# Reading a minibinder interface on an SRPBCC protein

The binder covers a surface of charged helices, flanking loops and one strand on an SRPBCC domain-containing protein from Lentzea. It is a 65-residue minibinder that engages through two helices. All structures here are modelled, and every verdict on binding is a calculated prediction, not a measurement.

Target sequence: MDRIERDVLINASRRRVWDALTSAVHGTGRGVTEKVEPESFLSWRRPGPLGPDPVPGNATLVEFTLTPADGGTLLQVVESGFTQLDLPPEEQERYAAGNVGGWGRELDELREHLEK

Starting binder: MEELSEEEENRLFAFFPAISERLQLLDFYAHLLDKGNENSEKAIKYFNYTIDELLEIIEKAEKIR

Structure prediction before any mutation:
């Protein structure tokens, strides 16, 4: 697996989703943001499990897209580049599988935070 | 008890993904250690580093209170 795709519909404005999302990404203290289009798009080079630095062989790319939908915001997340990690394919897949579960949980928590 | 600003609420919320990511990393390292193979020394090193990061995050959360 080289790609994770997840989305969540959040009953909040794009600005509120954007502010919470960027706070969460910055709050991880990991990785670097590379492309920023306020309230619309954020890309984040995320370090893998081989240390804190997102260098070649230890990085995935996370792309967040915000679009208006159904009176709220559709937040879409794509994480890719697992097959470029310096790990055997079995471990790349296990790491990716853990991230699938993590995105499910984190996106639900973000929606609950914003819809309070 | 004081009401928090939106920015303060977002900052407090951000502790959850920061902690959750480290817990996921620890789970992955535990898997590598369980296999008992050539990756064990790397897994121990990164496990310990991740624990140190978790402790720093907890310390920051205590200061916000």
């Amino acid at each position: 697996m080289d790609r994770i795709e997840r989305d969540v519909l959040i009953n909040a404005s794009r600005r509120r989703v954007w502010d919470a999302l960027t706070s969460a990404v910055h709050g991880t203290g990991r990785g670097v943001t590379e492309k920023v289009e306020p309230e619309s798009f954020l890309s984040w080079r995320r370090p893998g499990p081989l240390g804190p630095d997102p260098v070649p062989g230890n990085a995935t790319l996370v792309e967040f897209t915000l679009t208006p939908a159904d009176g709220g915001t559709l937040l879409q997340v794509v994480e890719s580049g697992f097959t470029q990690l310096d790990l055997p394919p079995e471990e790349q897949e296990r790491y990716a599988a853990g991230n699938v579960g993590g995105w499910g949980r984190e996106l639900d928590e973000l929606r609950e935070h914003l819809e309070k | 008890m004081e009401e928090l600003s939106e920015e303060e609420e977002n900052r407090l919320f951000a502790f959850f993904p920061a902690i959750s990511e480290r817990l996921q990393l620890l789970d992955f390292y535990a898997h590598l250690l369980d296999k008992g193979n050539e990756n064990s020394e790397k897994a121990i090193k990164y496990f310990n580093y991740t624990i140190d990061e978790l402790l720093e995050i907890i310390e920051k959360a205590e200061k916000i209170r």

Each variant is built on the incumbent, the best design so far, and its mutations are kept only if it outranks that design. Residues belong to the binder unless identified as the target's.

## 1. M1S and Q24R

Terminal M1 has no steady contact, while Q24 in helix 1 hydrogen-bonds to target R105. What do M1S and Q24R do?

Predicted affinity increases, and this variant becomes the incumbent. S1 makes no steady contact either. R24 packs on target G102 and forms a salt bridge with target E106, which probably outweighs the nearby positive charges of target R46 and R105.

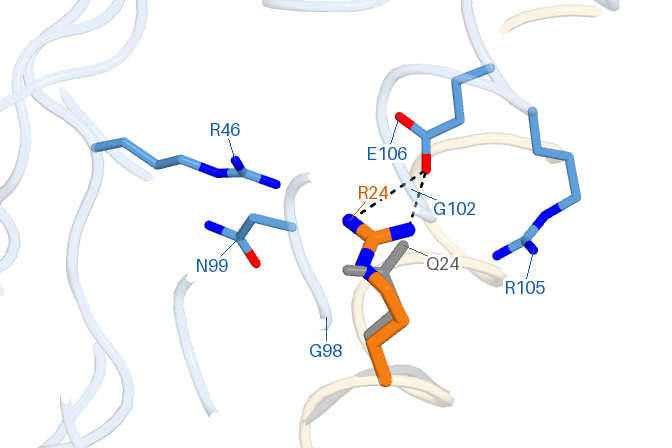
Q24R among target R46, G102, R105 and E106, with the old side chain gray, the new one orange and target residues blue. Dashes in these pictures mark polar contacts in a single prediction; the discussion ignores those that don't recur across predictions.

## 2. F13L and F16A

In helix 1, F13 packs on target E109, L110 and H113, and F16 on target E106 and E109. How do F13L and F16A fare?

The modelled interface deteriorates. L13 retains only target H113, and A16 grazes target E109. The smaller side chains probably cover this helix less well.

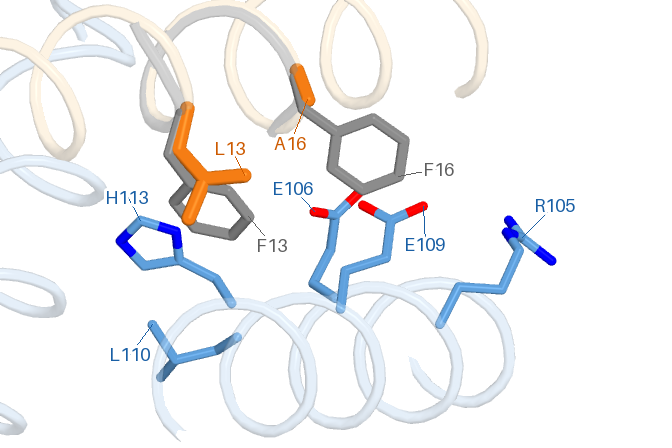
F13L and F16A beside target E106, E109, L110 and H113.

## 3. A18K and E21A

Also in helix 1, A18 brushes target G27 and T28, and E21 forms a salt bridge with target R46. What follows from A18K and E21A?

Computed binding goes down. K18 packs on target G27 and hydrogen-bonds to its backbone, but A21 loses the bridge. Either mutation could be responsible.

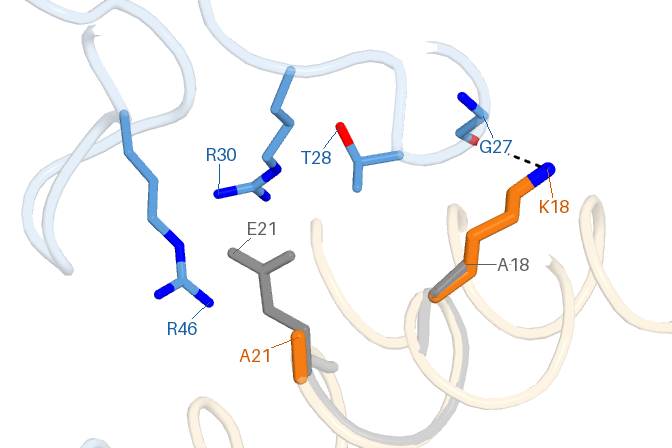
A18K and E21A near target G27, T28, R30 and R46.

## 4. E9S and L25I

E9, early in helix 1, skims target H113 and K116, while L25, farther along, packs on target P49. What happens with E9S and L25I?

Predicted affinity decreases sharply. S9 skims only target H113. I25 leaves target P49, and neighboring R24 loses its bridge to target E106. Isoleucine branches next to the backbone, which may spoil the fit.

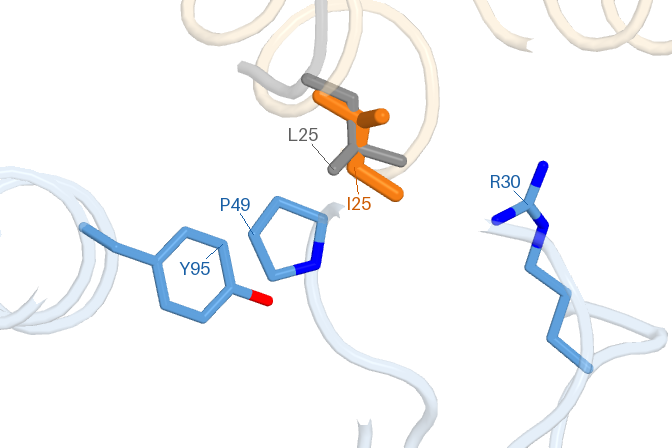
L25I with target R30, P49 and Y95.

## 5. E6D and A18T

E6, near the start of helix 1, bridges to target R15 despite lying close to target D19. A18 brushes target G27 and T28. How are E6D and A18T received?

The calculation strongly disfavors them. D6 has no steady contact, presumably because aspartate is too short. T18 keeps the same light contacts, though threonine suits helices less than alanine does.

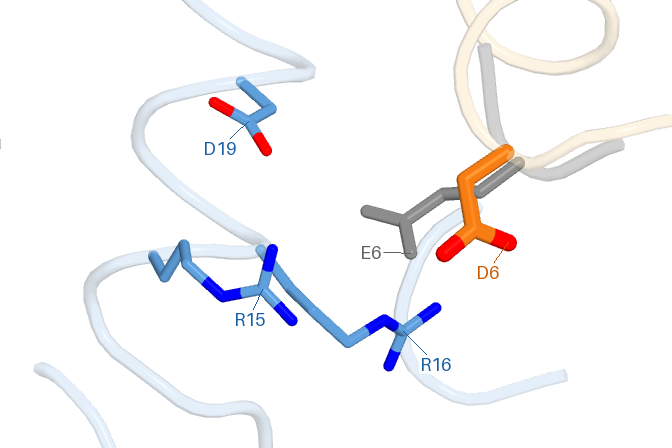
E6D near target R15, R16 and D19.

## 6. L25V and N39D

L25 rests on target P49, and N39 in helix 2 grazes target L87 and P88. What do L25V and N39D bring?

The modelled interface deteriorates greatly. V25 only skims target G48 and P49, D39 loses contact, and R24 again loses target E106. The parallel with L25I suggests that leucine's shape matters, though neither mutation is tested alone.

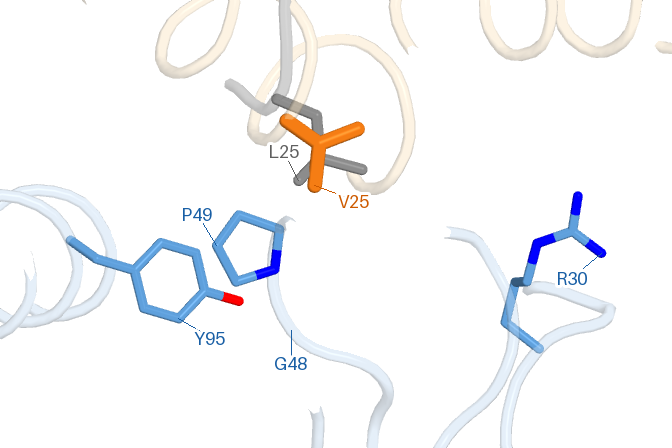
L25V beside target G48, P49 and Y95.

## 7. E21N and E53F

E21 pairs with target R46, and E53 in helix 2 with target R30. What is the effect of E21N and E53F?

This variant is predicted to bind more weakly. N21 hydrogen-bonds to target R46, and F53 packs on target T28 and G29. Removing both acids may leave the target's arginines poorly compensated.

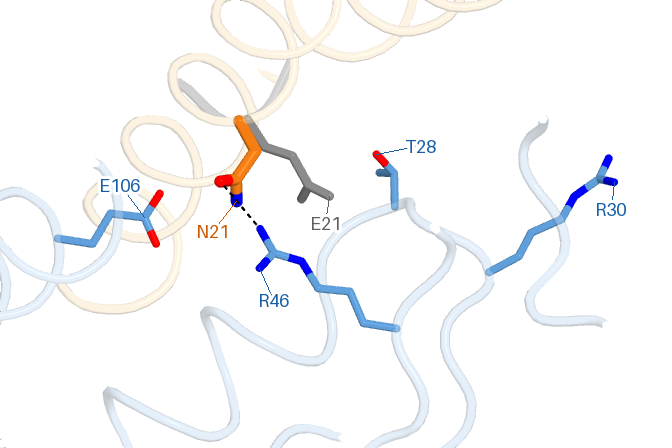
E21N among target T28, R30, R46 and E106.

## 8. N37G and N39L

N37, in the loop between the helices, grazes target E91, and N39 grazes target L87 and P88. How do N37G and N39L compare?

Computed binding goes up, making this the new incumbent. G37 has no steady contact, and L39 lightly touches target L87, P88 and E91. These contacts explain little; glycine may ease the turn, or leucine may suit its partly nonpolar neighbors.

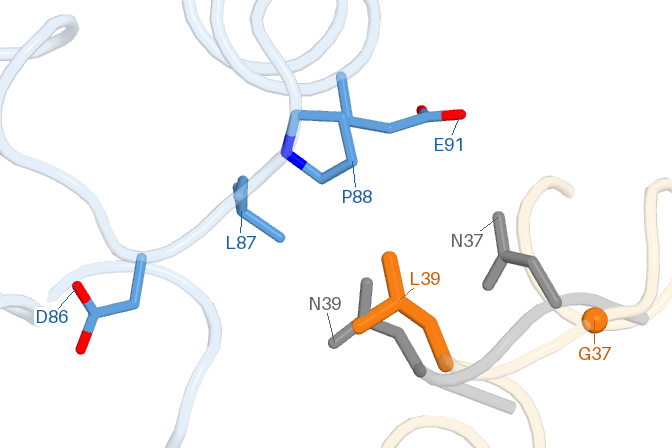
N37G and N39L near target L87, P88 and E91.

## 9. A14V and F28M

In helix 1, A14 skims target S23, A24 and G27, while F28 packs on target P49, L87, R94 and Y95. What comes of A14V and F28M?

Predicted affinity decreases steeply. M28 packs on target E91, R94 and Y95, losing P49 and L87. V14 skims only target G27, and nearby E6 and N10 lose contacts. Methionine may fill the ring's site poorly, and valine may displace the helix.

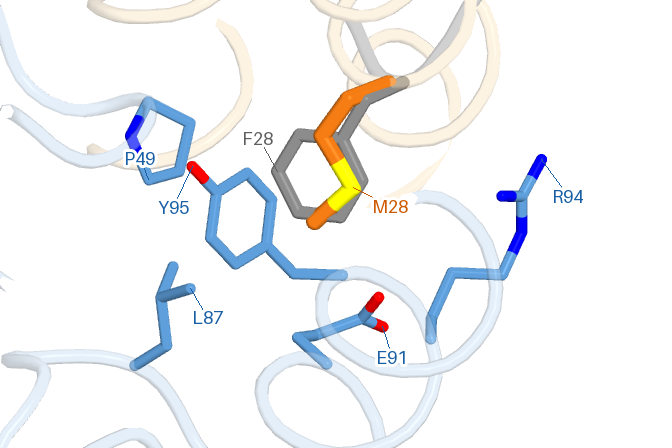
F28M among target P49, L87, E91, R94 and Y95.

## 10. F16S and E53D

F16 now only grazes target E109, and E53 bridges to target R30. What changes with F16S and E53D?

Computed binding stays about level, so the incumbent stands. S16 hydrogen-bonds to target E109. D53 loses target R30, but E21 picks it up, perhaps compensating. The tolerance at position 16 points toward F13L as the likelier cost in variant 2.

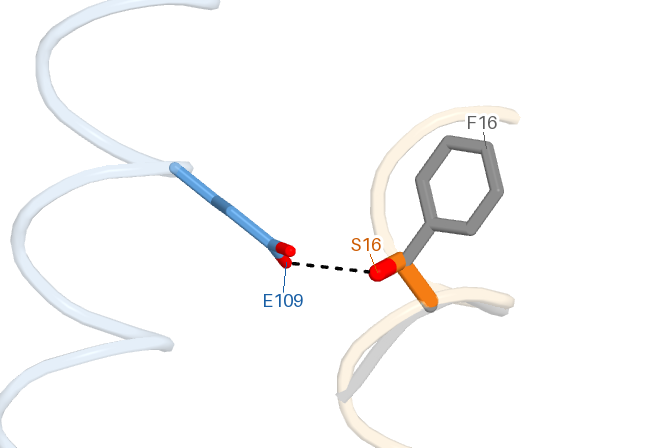
F16S beside target E109.

## 11. P17I and E21P

Midway along helix 1, P17 packs on target E106 and E21 pairs with target R46. Where do P17I and E21P lead?

The pair is disfavored by the calculation. I17 packs on target A24 and E106, but P21 loses the bridge and N10 its hydrogen bond to target S23. Moving the proline may change how the helix bends.

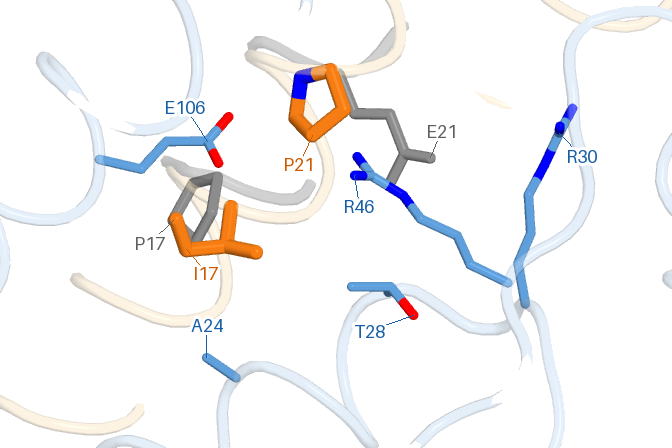
P17I and E21P with target A24, R46 and E106.

## 12. K42A and Y49W

In helix 2, K42 brushes target L50 and Y49 packs on target P52. What do K42A and Y49W do?

Predicted affinity hardly moves. A42 loses contact, and W49 packs on the same target proline. The larger ring apparently adds little.

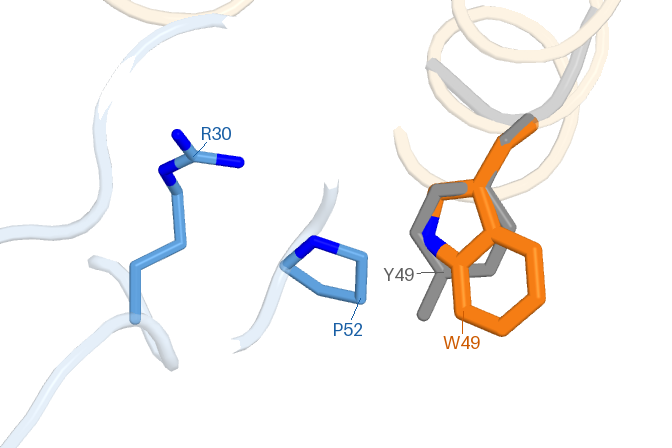
Y49W near target R30 and P52.

## 13. S20N and E21L

S20 in helix 1 hydrogen-bonds to target E106, and E21 bridges to target R46. How do S20N and E21L fare?

The modelled interface is about as good as before. N20 hydrogen-bonds to target E109 instead, while L21 skims target T28, R30, R46 and E106. The bridge thus seems dispensable in this pairing, so its loss may not fully explain the earlier results at position 21.

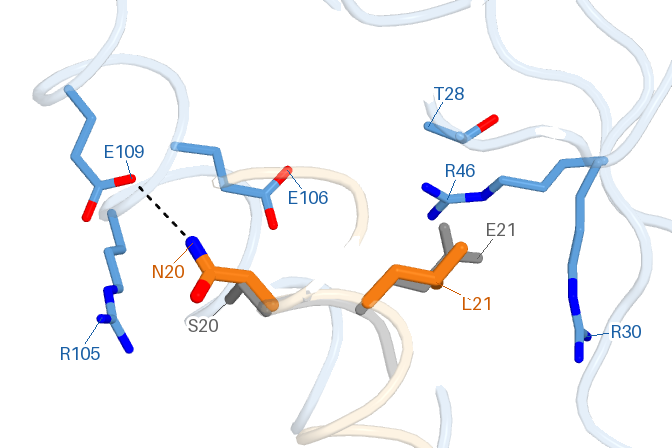
S20N and E21L among target R30, R46, E106 and E109.

## 14. P17H and R22T

P17 rests on target E106. R22 in helix 1 hydrogen-bonds to the backbone of target T28 and packs on target R30 despite their like charges. What follows from P17H and R22T?

Computed binding goes down. H17 packs on target A24 and E106 and hydrogen-bonds to the latter, but T22 loses contact. As with P17I, N10 loses its bond to target S23, so both mutations are plausible causes.

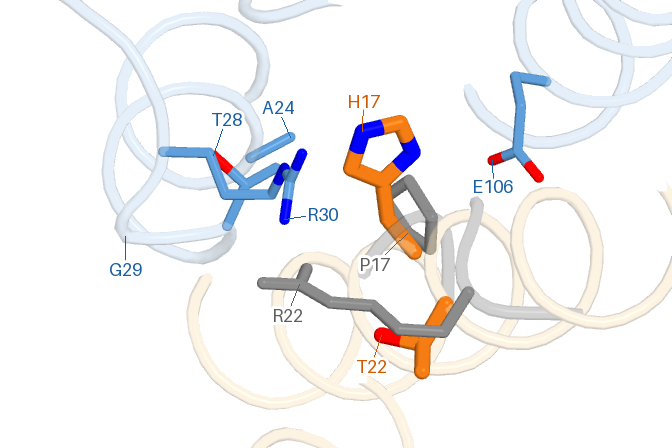
P17H and R22T near target A24, T28, R30 and E106.

## 15. E9A and Y49E

E9 now bridges to target K116, and Y49 packs on target P52. What happens with E9A and Y49E?

The calculation shows no clear preference. A9 grazes target H113, and E49 has no steady contact. Both original contacts seem peripheral, which further implicates L25I in variant 4.

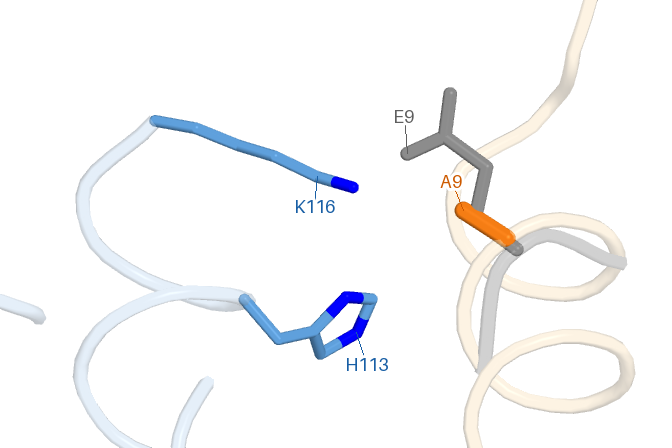
E9A beside target H113 and K116.

## 16. N10M and Y29I

In helix 1, N10 packs on target A20 and hydrogen-bonds with target S23 and H113. Y29 packs on target P49 and hydrogen-bonds to its backbone. What is the effect of N10M and Y29I?

This variant is predicted to bind far more weakly. M10 loses contact, I29 merely brushes target P49, and E6 and F13 also lose contacts. Neither new side chain can replace the hydrogen bonds, which probably help seat the helix.

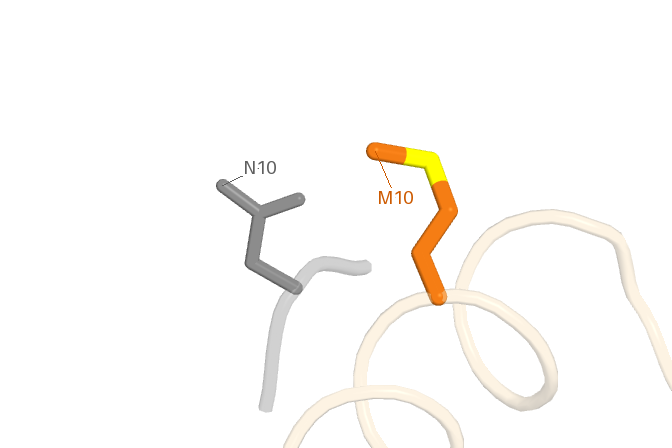
N10M with the old binder laid onto the new pose, where no target residue is close enough to draw.

## 17. K35N and Y46S

K35, at the end of helix 1, bridges to target E90 and E91. Y46 in helix 2 packs on target L50 and G51 and hydrogen-bonds to that leucine's backbone. What do K35N and Y46S bring?

Predicted affinity decreases. N35 has no steady contact, and S46 only skims the target loop. Lost charge pairing and lost ring packing may both contribute.

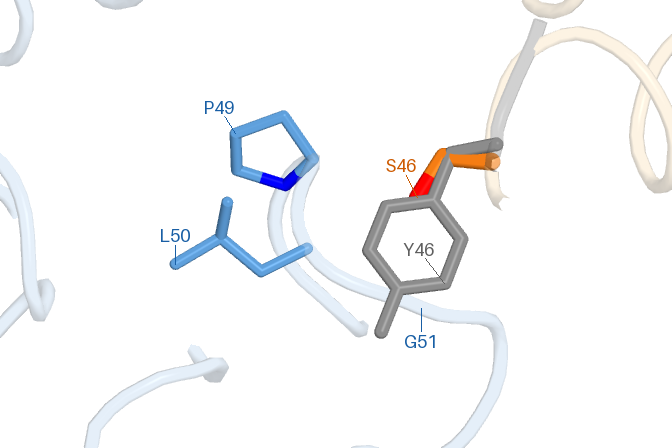
Y46S beside target P49, L50 and G51.

## 18. E6D and R22Q

E6 pairs with target R15, while R22 engages target T28 and R30. How are E6D and R22Q received?

The modelled interface deteriorates. D6 again loses its bridge, and Q22 only grazes target R30. Both shorter side chains probably lack the necessary reach.

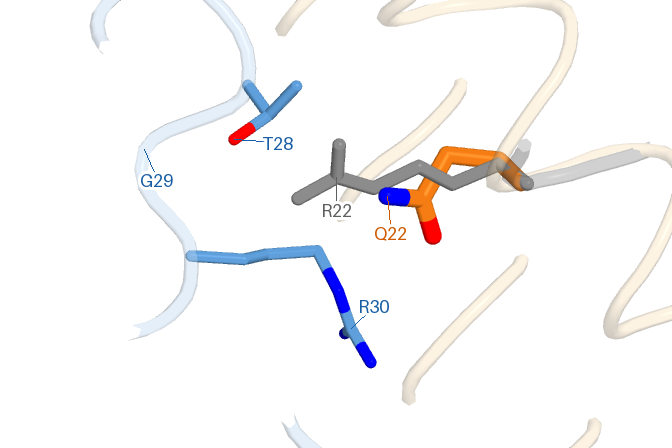
R22Q near target T28, G29 and R30.

## What the target wants

The best design overall is variant 8, carrying M1S, Q24R, N37G and N39L. It is predicted to bind far more tightly than the starting design, with a confidently modelled interface.

Final binder: SEELSEEEENRLFAFFPAISERLRLLDFYAHLLDKGGELSEKAIKYFNYTIDELLEIIEKAEKIR

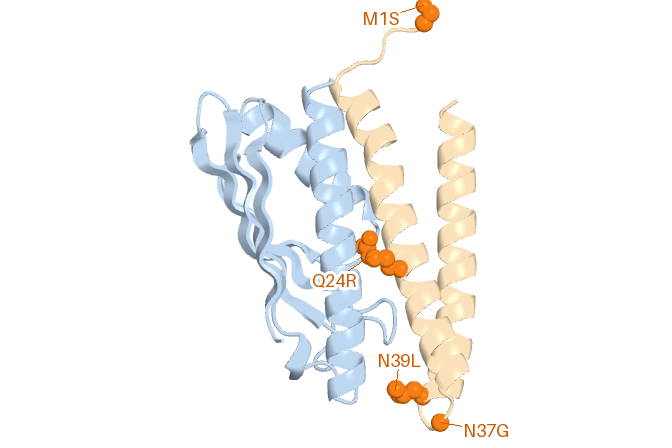
The final complex, with the target pale blue, the binder pale orange and side chains that differ from the start as orange spheres.

Because mutations come in pairs, individual roles remain inferences. The predictions favor leucine at 25 and aromatic rings at 28, 29 and 46, packed around the target's P49 to G51 loop, plus F13 against target E109, L110 and H113. They favor asparagine at 10 for hydrogen bonding, and long charged side chains at 6, 22, 24 and 35, reaching target R15, the backbone of target T28, target E106, and target E90 and E91, respectively. P17 and the G37 and L39 pairing are also preferred.

Positions 9, 16, 20, 42 and 49 look more tolerant, and either E21 or E53 can be replaced in some pairings. The calculations argue against isoleucine or valine at 25, anything larger than alanine at 14 or 18, shortening the long charged side chains, and trading the hydrogen bonds at 10 and 29 for purely nonpolar groups.